Engineer: The target is a SnoaL-like domain-containing protein from a Deltaproteobacteria bacterium, and the binder is an 86-residue minibinder.

Target: MVPARSSTREPAMKQNDTSERNKAIVRALYEAYNRRDYEAAFAHKAEDYTIEVTGTSWVSGRFQGRDYVRHELLPRVFPEGVTFRLRNLVAEGDVVMAEWENEAHRGGSVYRGRAVEVFEFDGDKIKRVRAYVDPAPQMAFFGEQPPASR

Starting binder: GLKALIEEGEAALQLVADDPEVSGLVDNPDVPDNNVAQLRYFVKRLSKLVKKYKEDGTLSDKEIKKVEVDIKNIKELYDDVREELS

Co-folded model of the target and the binder:
């Protein structure tokens, strides 16, 4: 007889399993960004995913659509990629909060940011993200206007 | 069905086309506004999907989902752009 087997434990493990699954998805997302694998980084984002980025810079605001963010926004913001160092990751139910620092090279300069990103899940898909980005280094680096195309 | 969804898509495209102020911004790729840039992207994508449906008589399940997403986003972004203009 396996004493760890219990029907009452199964429902609690299902909620804990959901939080652990969601955290694993978010860890894998940052690992994929770090290796420039954007197909993997966006694999668990819903088609109608949205992201809101704090601040008043041109990289700030509300952006809609997984495919828009992946194929239009991300290359414009981070044309040479972005690397994340995850500091803390916590979850409760359908919500994951990730605290990180990031670094991106852009036109010979280096952006260093830090944030808490809040992920809202619908099933195993990320539906909404709010990135509470430190606005001072963001504004100092990006400014209000995107750079001219080269 | 799919035909009814495409008719919704055509209505969403017409919403933008019937507003010269908004369509003028959408048609100008040099406009930097984030809501206008997003609206331009979804209008362009929905137009292609509607055209594909009219040529092929069908869309894949993934393409149908994109039509649903694009309709929702166009309506929301149209309202956002109108609010910015007011």

Where do they meet?

Analyst: Binder helices 3 and 4 lie across the target's R62–Q64 strand, the helix carrying D67, Y68 and E72, and an acidic loop with E47 and D48. All structures and binding outcomes here are computed, not measured, and may be mistaken.

Engineer: Binder R45 and K72 form salt bridges with target D67 and D48, and binder L77 rests against target Q64. What do R45->F, K72->Q and L77->V do?

Analyst: That variant comes out far behind the start in the prediction. Both bridges vanish and valine only grazes Q64. Binder K66 picks up D67, but apparently cannot make up for the losses.

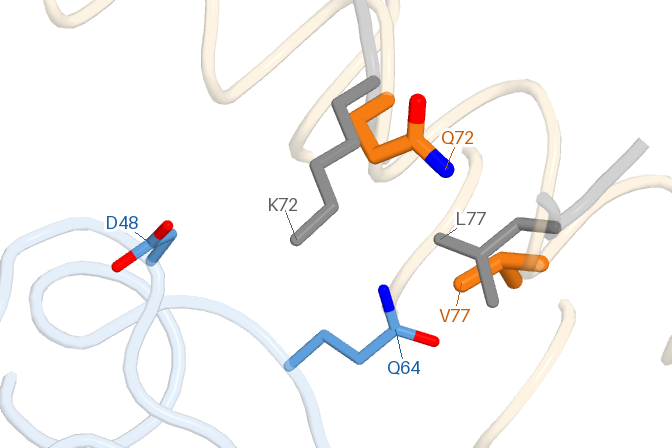
L77->V and K72->Q beside target D48 and Q64, with old side chains gray, new ones orange and target residues blue. In every panel, a dashed line is a polar contact in that particular model; a bond that most other predictions lack is treated as absent in the text.

Engineer: Binder A37, in helix 3, just brushes target Y68. What about A37->L?

Analyst: It is more likely to bind, by the model, and becomes the running best. Leucine lightly touches target Y68 and R76, perhaps filling space that alanine leaves open.

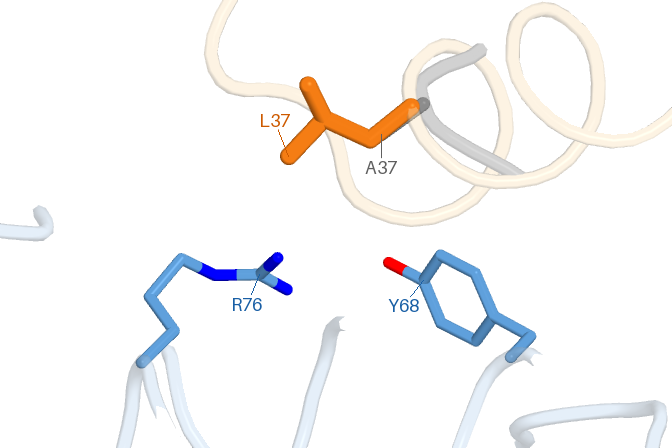
A37->L with target Y68 and R76.

Engineer: Binder Y41 lies against target D67, Y68 and E72, and binder V69 against the acidic loop, while D80 has no steady partner. How do Y41->R, V69->S and D80->E fare?

Analyst: They fall far behind in the prediction, with no reliable placement on the target. Losing both an aromatic ring and a nonpolar contact may be responsible, though the changes are not separated.

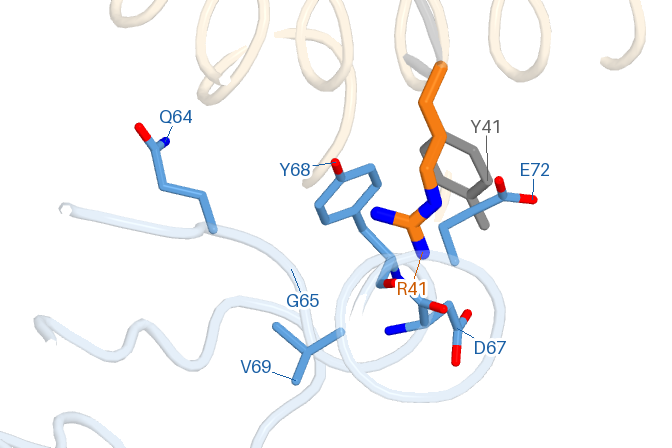
Y41->R laid onto the earlier design's pose, near target D67, Y68 and E72.

Engineer: In helix 4, binder N73 hydrogen-bonds to target Q64. Does N73->Q matter?

Analyst: By the model, binding becomes far less likely. Glutamine still touches Q64, but neither it nor binder E76 hydrogen-bonds there any more. The extra carbon probably misaligns the amide.

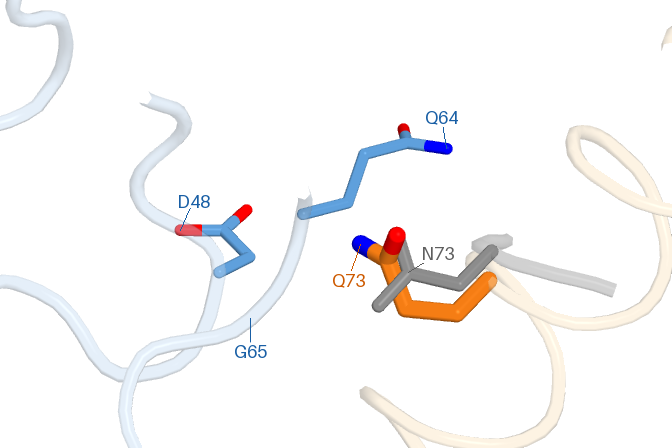
N73->Q with target D48, Q64 and G65.

Engineer: Along that helix, K65 touches target E47, E68 has no steady partner, and N73 has its bond to target Q64. What of K65->E, E68->K and N73->F?

Analyst: This variant comes out ahead in the prediction, and all three changes carry forward. Phenylalanine covers target D48, Q64 and G65, binder E65 still touches E47, and binder K66 gains a bridge to target D67. The broader packing plausibly outweighs the hydrogen bonds to Q64 lost from positions 73 and 76.

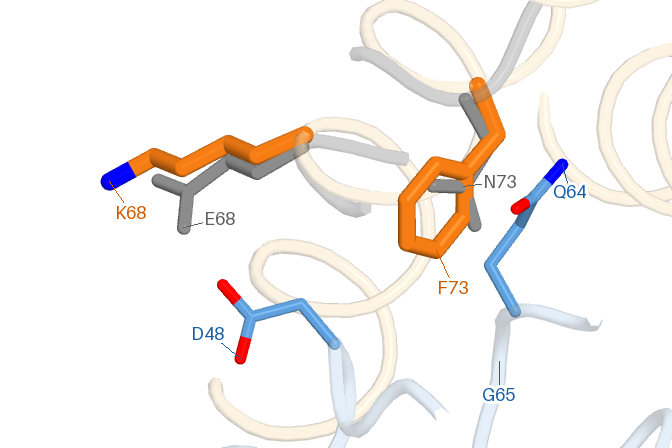
N73->F and E68->K with target D48, Q64 and G65.

Engineer: Binder Y41 sits on the target helix, and F73 on target D48, Q64 and G65. What happens with Y41->I and F73->H?

Analyst: The pair is far less likely to bind, by the model, and finds no dependable pose. Branched isoleucine and the smaller, more polar histidine may be poor substitutes for two broad rings.

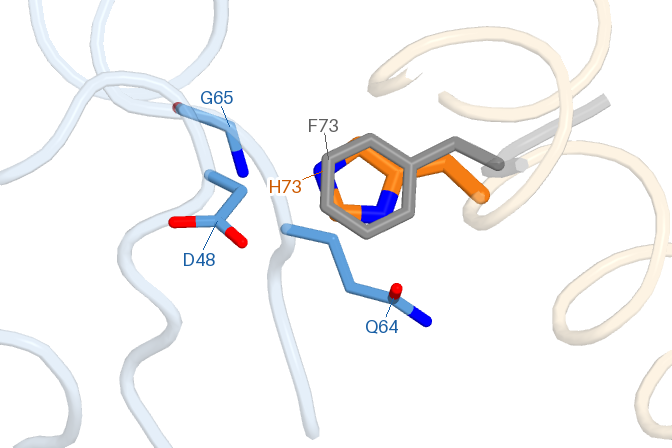
F73->H with target D48, Q64 and G65.

Engineer: Binder Q38, in helix 3, hydrogen-bonds to the backbone of target R62 and Q64 and nestles against F63 and Y68. And Q38->Y?

Analyst: The prediction puts it far behind, with no convincing bound arrangement. Glutamine's amide can both donate and accept bonds along a strand, a geometry that bulky tyrosine probably cannot match.

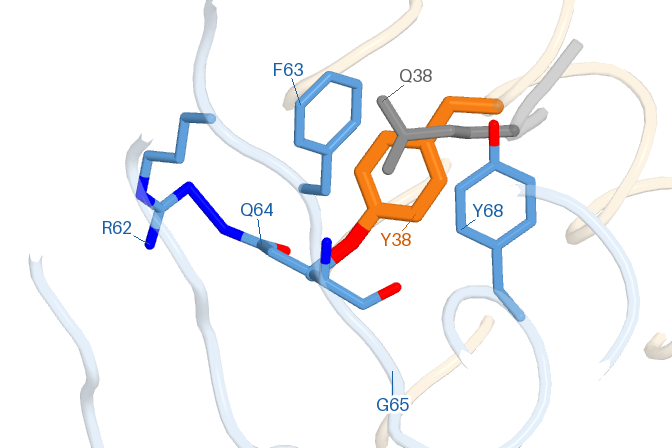
Q38->Y with target R62, F63, Q64 and Y68.

Engineer: What about Y41->F, where the binder's tyrosine meets target D67, Y68 and E72?

Analyst: It comes out about level in the prediction, so the running best keeps tyrosine. Phenylalanine makes the same contacts, suggesting the hydroxyl adds little.

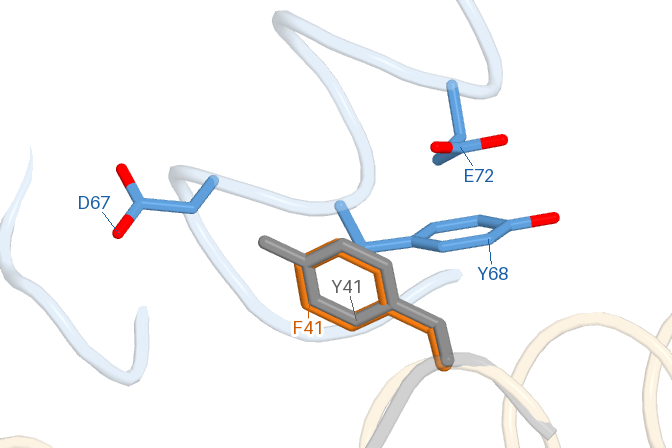
Y41->F with target D67, Y68 and E72.

Engineer: Binder E65 touches target E47. What does the reversal E65->K do?

Analyst: Binding is about as likely as before, by the model, and E65 stays. Lysine also touches E47, while binder K66 loses its bridge to target D67 and binder K72 nears the like-charged target K127. The earlier gain therefore probably owes little to position 65.

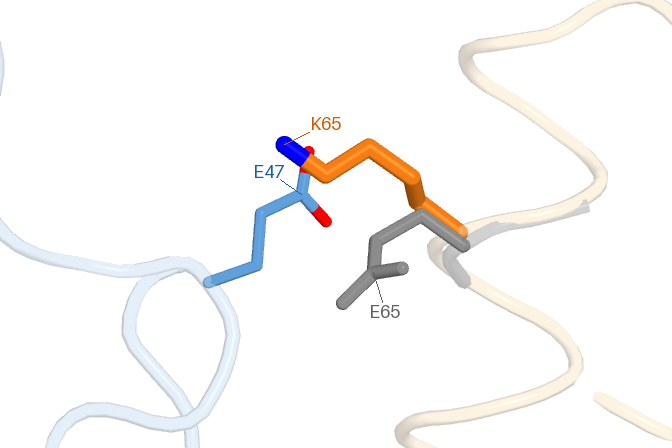
E65->K with target E47.

Engineer: Binder Q38 bonds to the target strand, R45 pairs with target D67, and F73 covers target D48, Q64 and G65. How about Q38->S, R45->A and F73->T?

Analyst: Together they land far behind in the prediction. Serine keeps the backbone bond to target Q64 but not R62, alanine loses the bridge, and threonine scarcely reaches Q64. Contacts shift elsewhere, but these shorter side chains seem to leave too much uncovered.

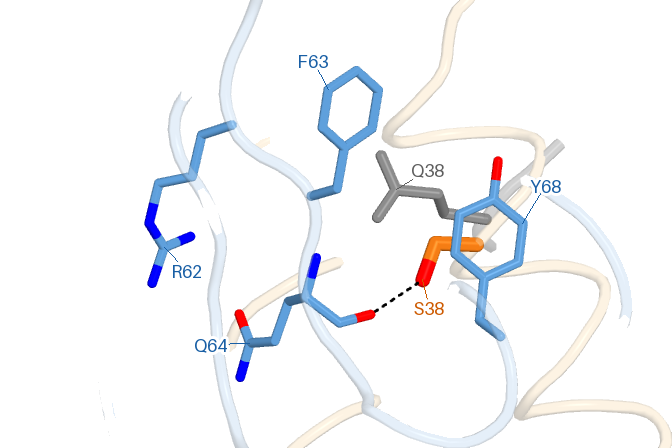
Q38->S with target R62, F63, Q64 and Y68.

Engineer: Binder P32, in a loop, touches target P146, and F42, in helix 3, leans on target Q64. What do P32->N and F42->H bring?

Analyst: By the model, this variant is more likely to bind, making it the running best. Asparagine still touches P146, histidine hydrogen-bonds to the Q64 backbone, and binder F73 also reaches target T50. The added bond is a plausible cause, although the changes come together.

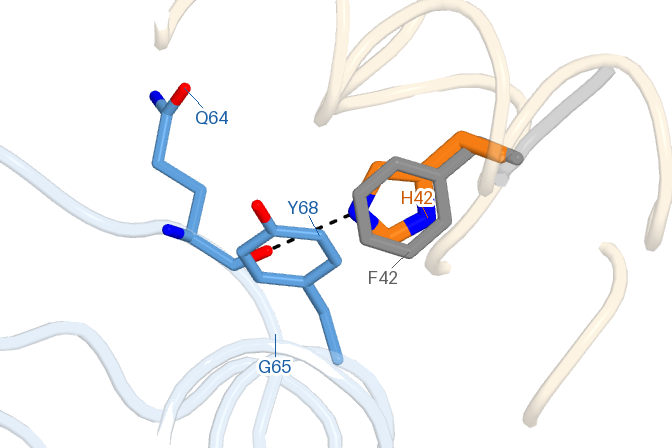
F42->H with target Q64, G65 and Y68.

Engineer: And N32->L, at that contact with target P146?

Analyst: Neither ahead nor behind in the prediction, so N32 remains. Leucine touches P146 too, which suggests a tolerant position.

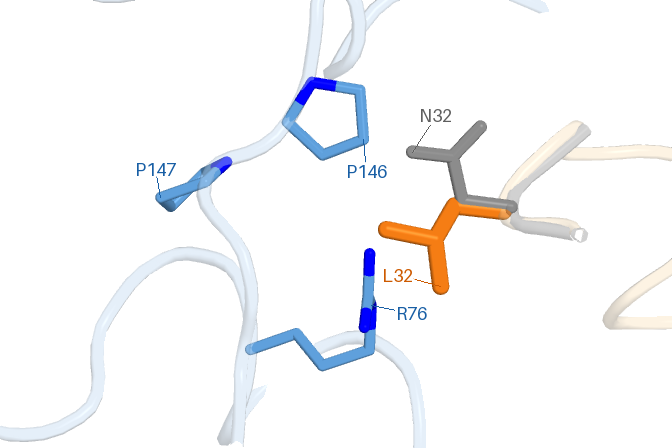
N32->L with target R76, P146 and P147.

Engineer: Binder A11, in helix 1, and D70, in helix 4, lack steady target contacts, while F73 spans target D48, T50, Q64 and G65. What follows from A11->E, D70->S and F73->N?

Analyst: The variant comes out behind in the prediction. Asparagine regains its bond to Q64 but gives up the wider packing, likely part of the cost. Positions 11 and 70 stay unengaged, and salt bridges rearrange, with binder K72 losing target D48.

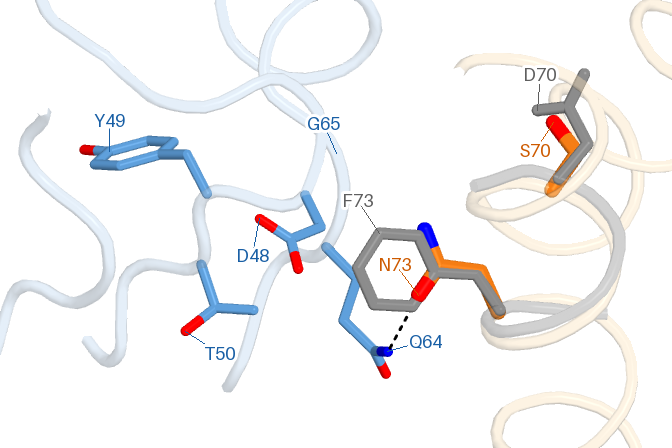
F73->N and D70->S with target D48, T50, Q64 and G65.

Engineer: In helix 3, binder N34 bonds to the backbone of target W58 and touches F63, while binder L37 skims target Y68 and R76. What about N34->W and L37->Y?

Analyst: They leave the design far less likely to bind, by the model. Tryptophan keeps those contacts and adds packing with target W58, L73 and R76, and tyrosine settles against R76. Binder K66 loses its bridges to target E47 and D67, but the local contacts do not explain the drop.

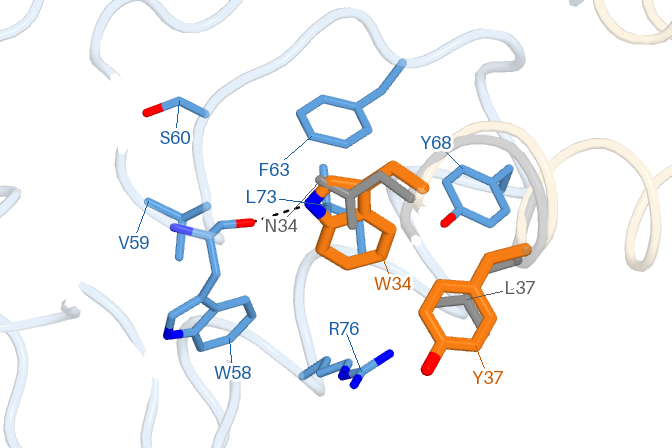
N34->W and L37->Y with target W58, F63, L73 and R76.

Engineer: Binder R45 pairs with target D67, and binder K66 with target E47 and D67, close to the target's positive R66. How do R45->K and K66->L compare?

Analyst: They come out behind in the prediction. Lysine at 45 holds no steady contact, and leucine merely rests on E47. The lost charge pairs probably matter, and lysine may lack arginine's reach.

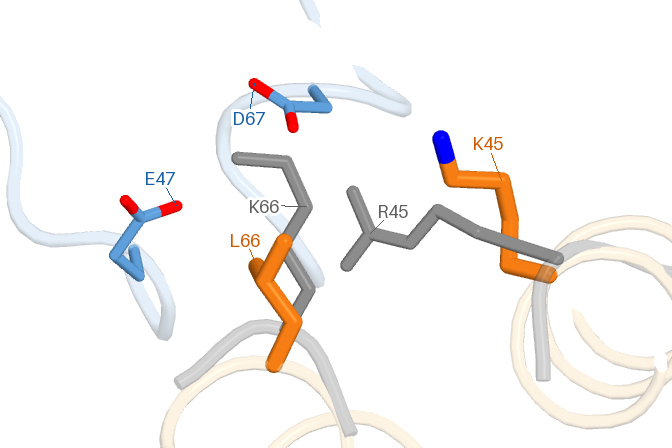
K66->L and R45->K with target E47 and D67.

Engineer: Returning to the binder ring over target D67, Y68 and E72, what does Y41->P do?

Analyst: Binding is far less likely, by the model. Proline touches Y68 and E72 but not D67, and binder N32 gains a bond to target Q145. Besides removing the aromatic surface, proline lacks a backbone NH and probably strains helix 3.

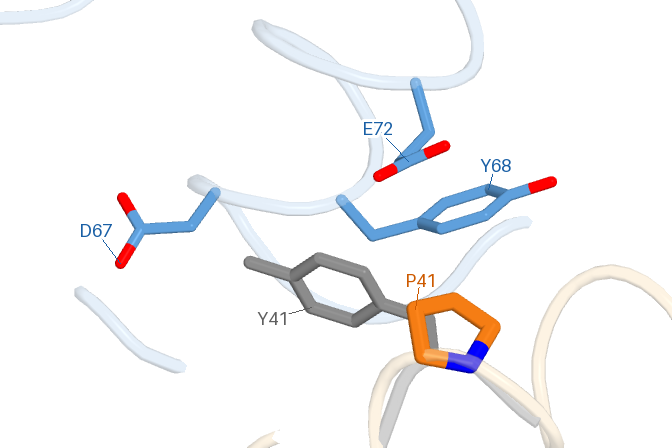
Y41->P with target D67, Y68 and E72.

Engineer: Binder H42 bonds to the target's Q64 backbone, F73 covers the patch around it, and D80 grazes target R62 and Q64. What of H42->F, F73->N and D80->A?

Analyst: The prediction places this variant behind. Phenylalanine at 42 contacts target Q64 and Y68 without the backbone bond, asparagine touches and bonds to Q64 alone, and alanine has no lasting contact. A new bond from the binder's P29 backbone to target R150 apparently does not compensate.

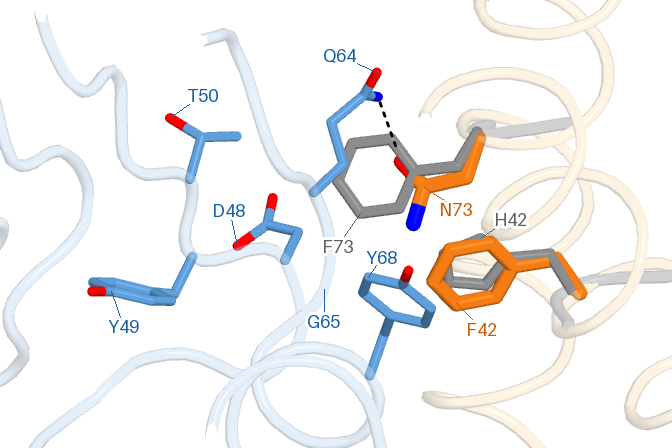
F73->N and H42->F with target D48, T50, Q64, G65 and Y68.

Engineer: Which design is best overall?

Analyst: The one carrying P32->N, A37->L, F42->H, K65->E, E68->K and N73->F. It comes out far ahead of the start in the prediction, with a confidently modelled interface.

Its sequence: GLKALIEEGEAALQLVADDPEVSGLVDNPDVNDNNVLQLRYHVKRLSKLVKKYKEDGTLSDKEIEKVKVDIKFIKELYDDVREELS

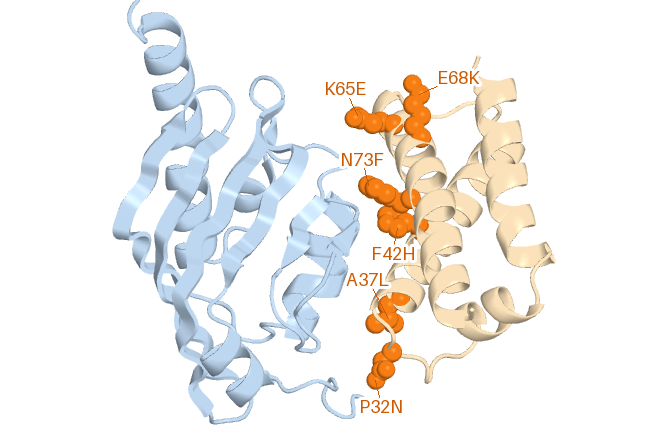
The whole final complex, with the target pale blue, the binder pale orange and side chains that differ from the start as orange spheres.

Engineer: So what does this target want from a binder?

Analyst: The predictions favor polar side chains that bond to the target's backbone: glutamine at binder position 38 and, less certainly, asparagine at 34 and histidine at 42. They favor tyrosine or phenylalanine at 41 over the target helix and phenylalanine at 73 over target Q64 and G65, flanked by the binder's nonpolar V69 and L77. Binder R45, K66 and K72 supply positive charge for target D67, E47 and D48, though the support for these, and for most of the packing residues, comes from combined changes.

Binder positions 32 and 65 look tolerant. The predictions argue against tyrosine at 38, proline at 41, glutamine at 73, bulky rings at 34 and 37 together, and giving up the salt bridges to the target's acidic residues.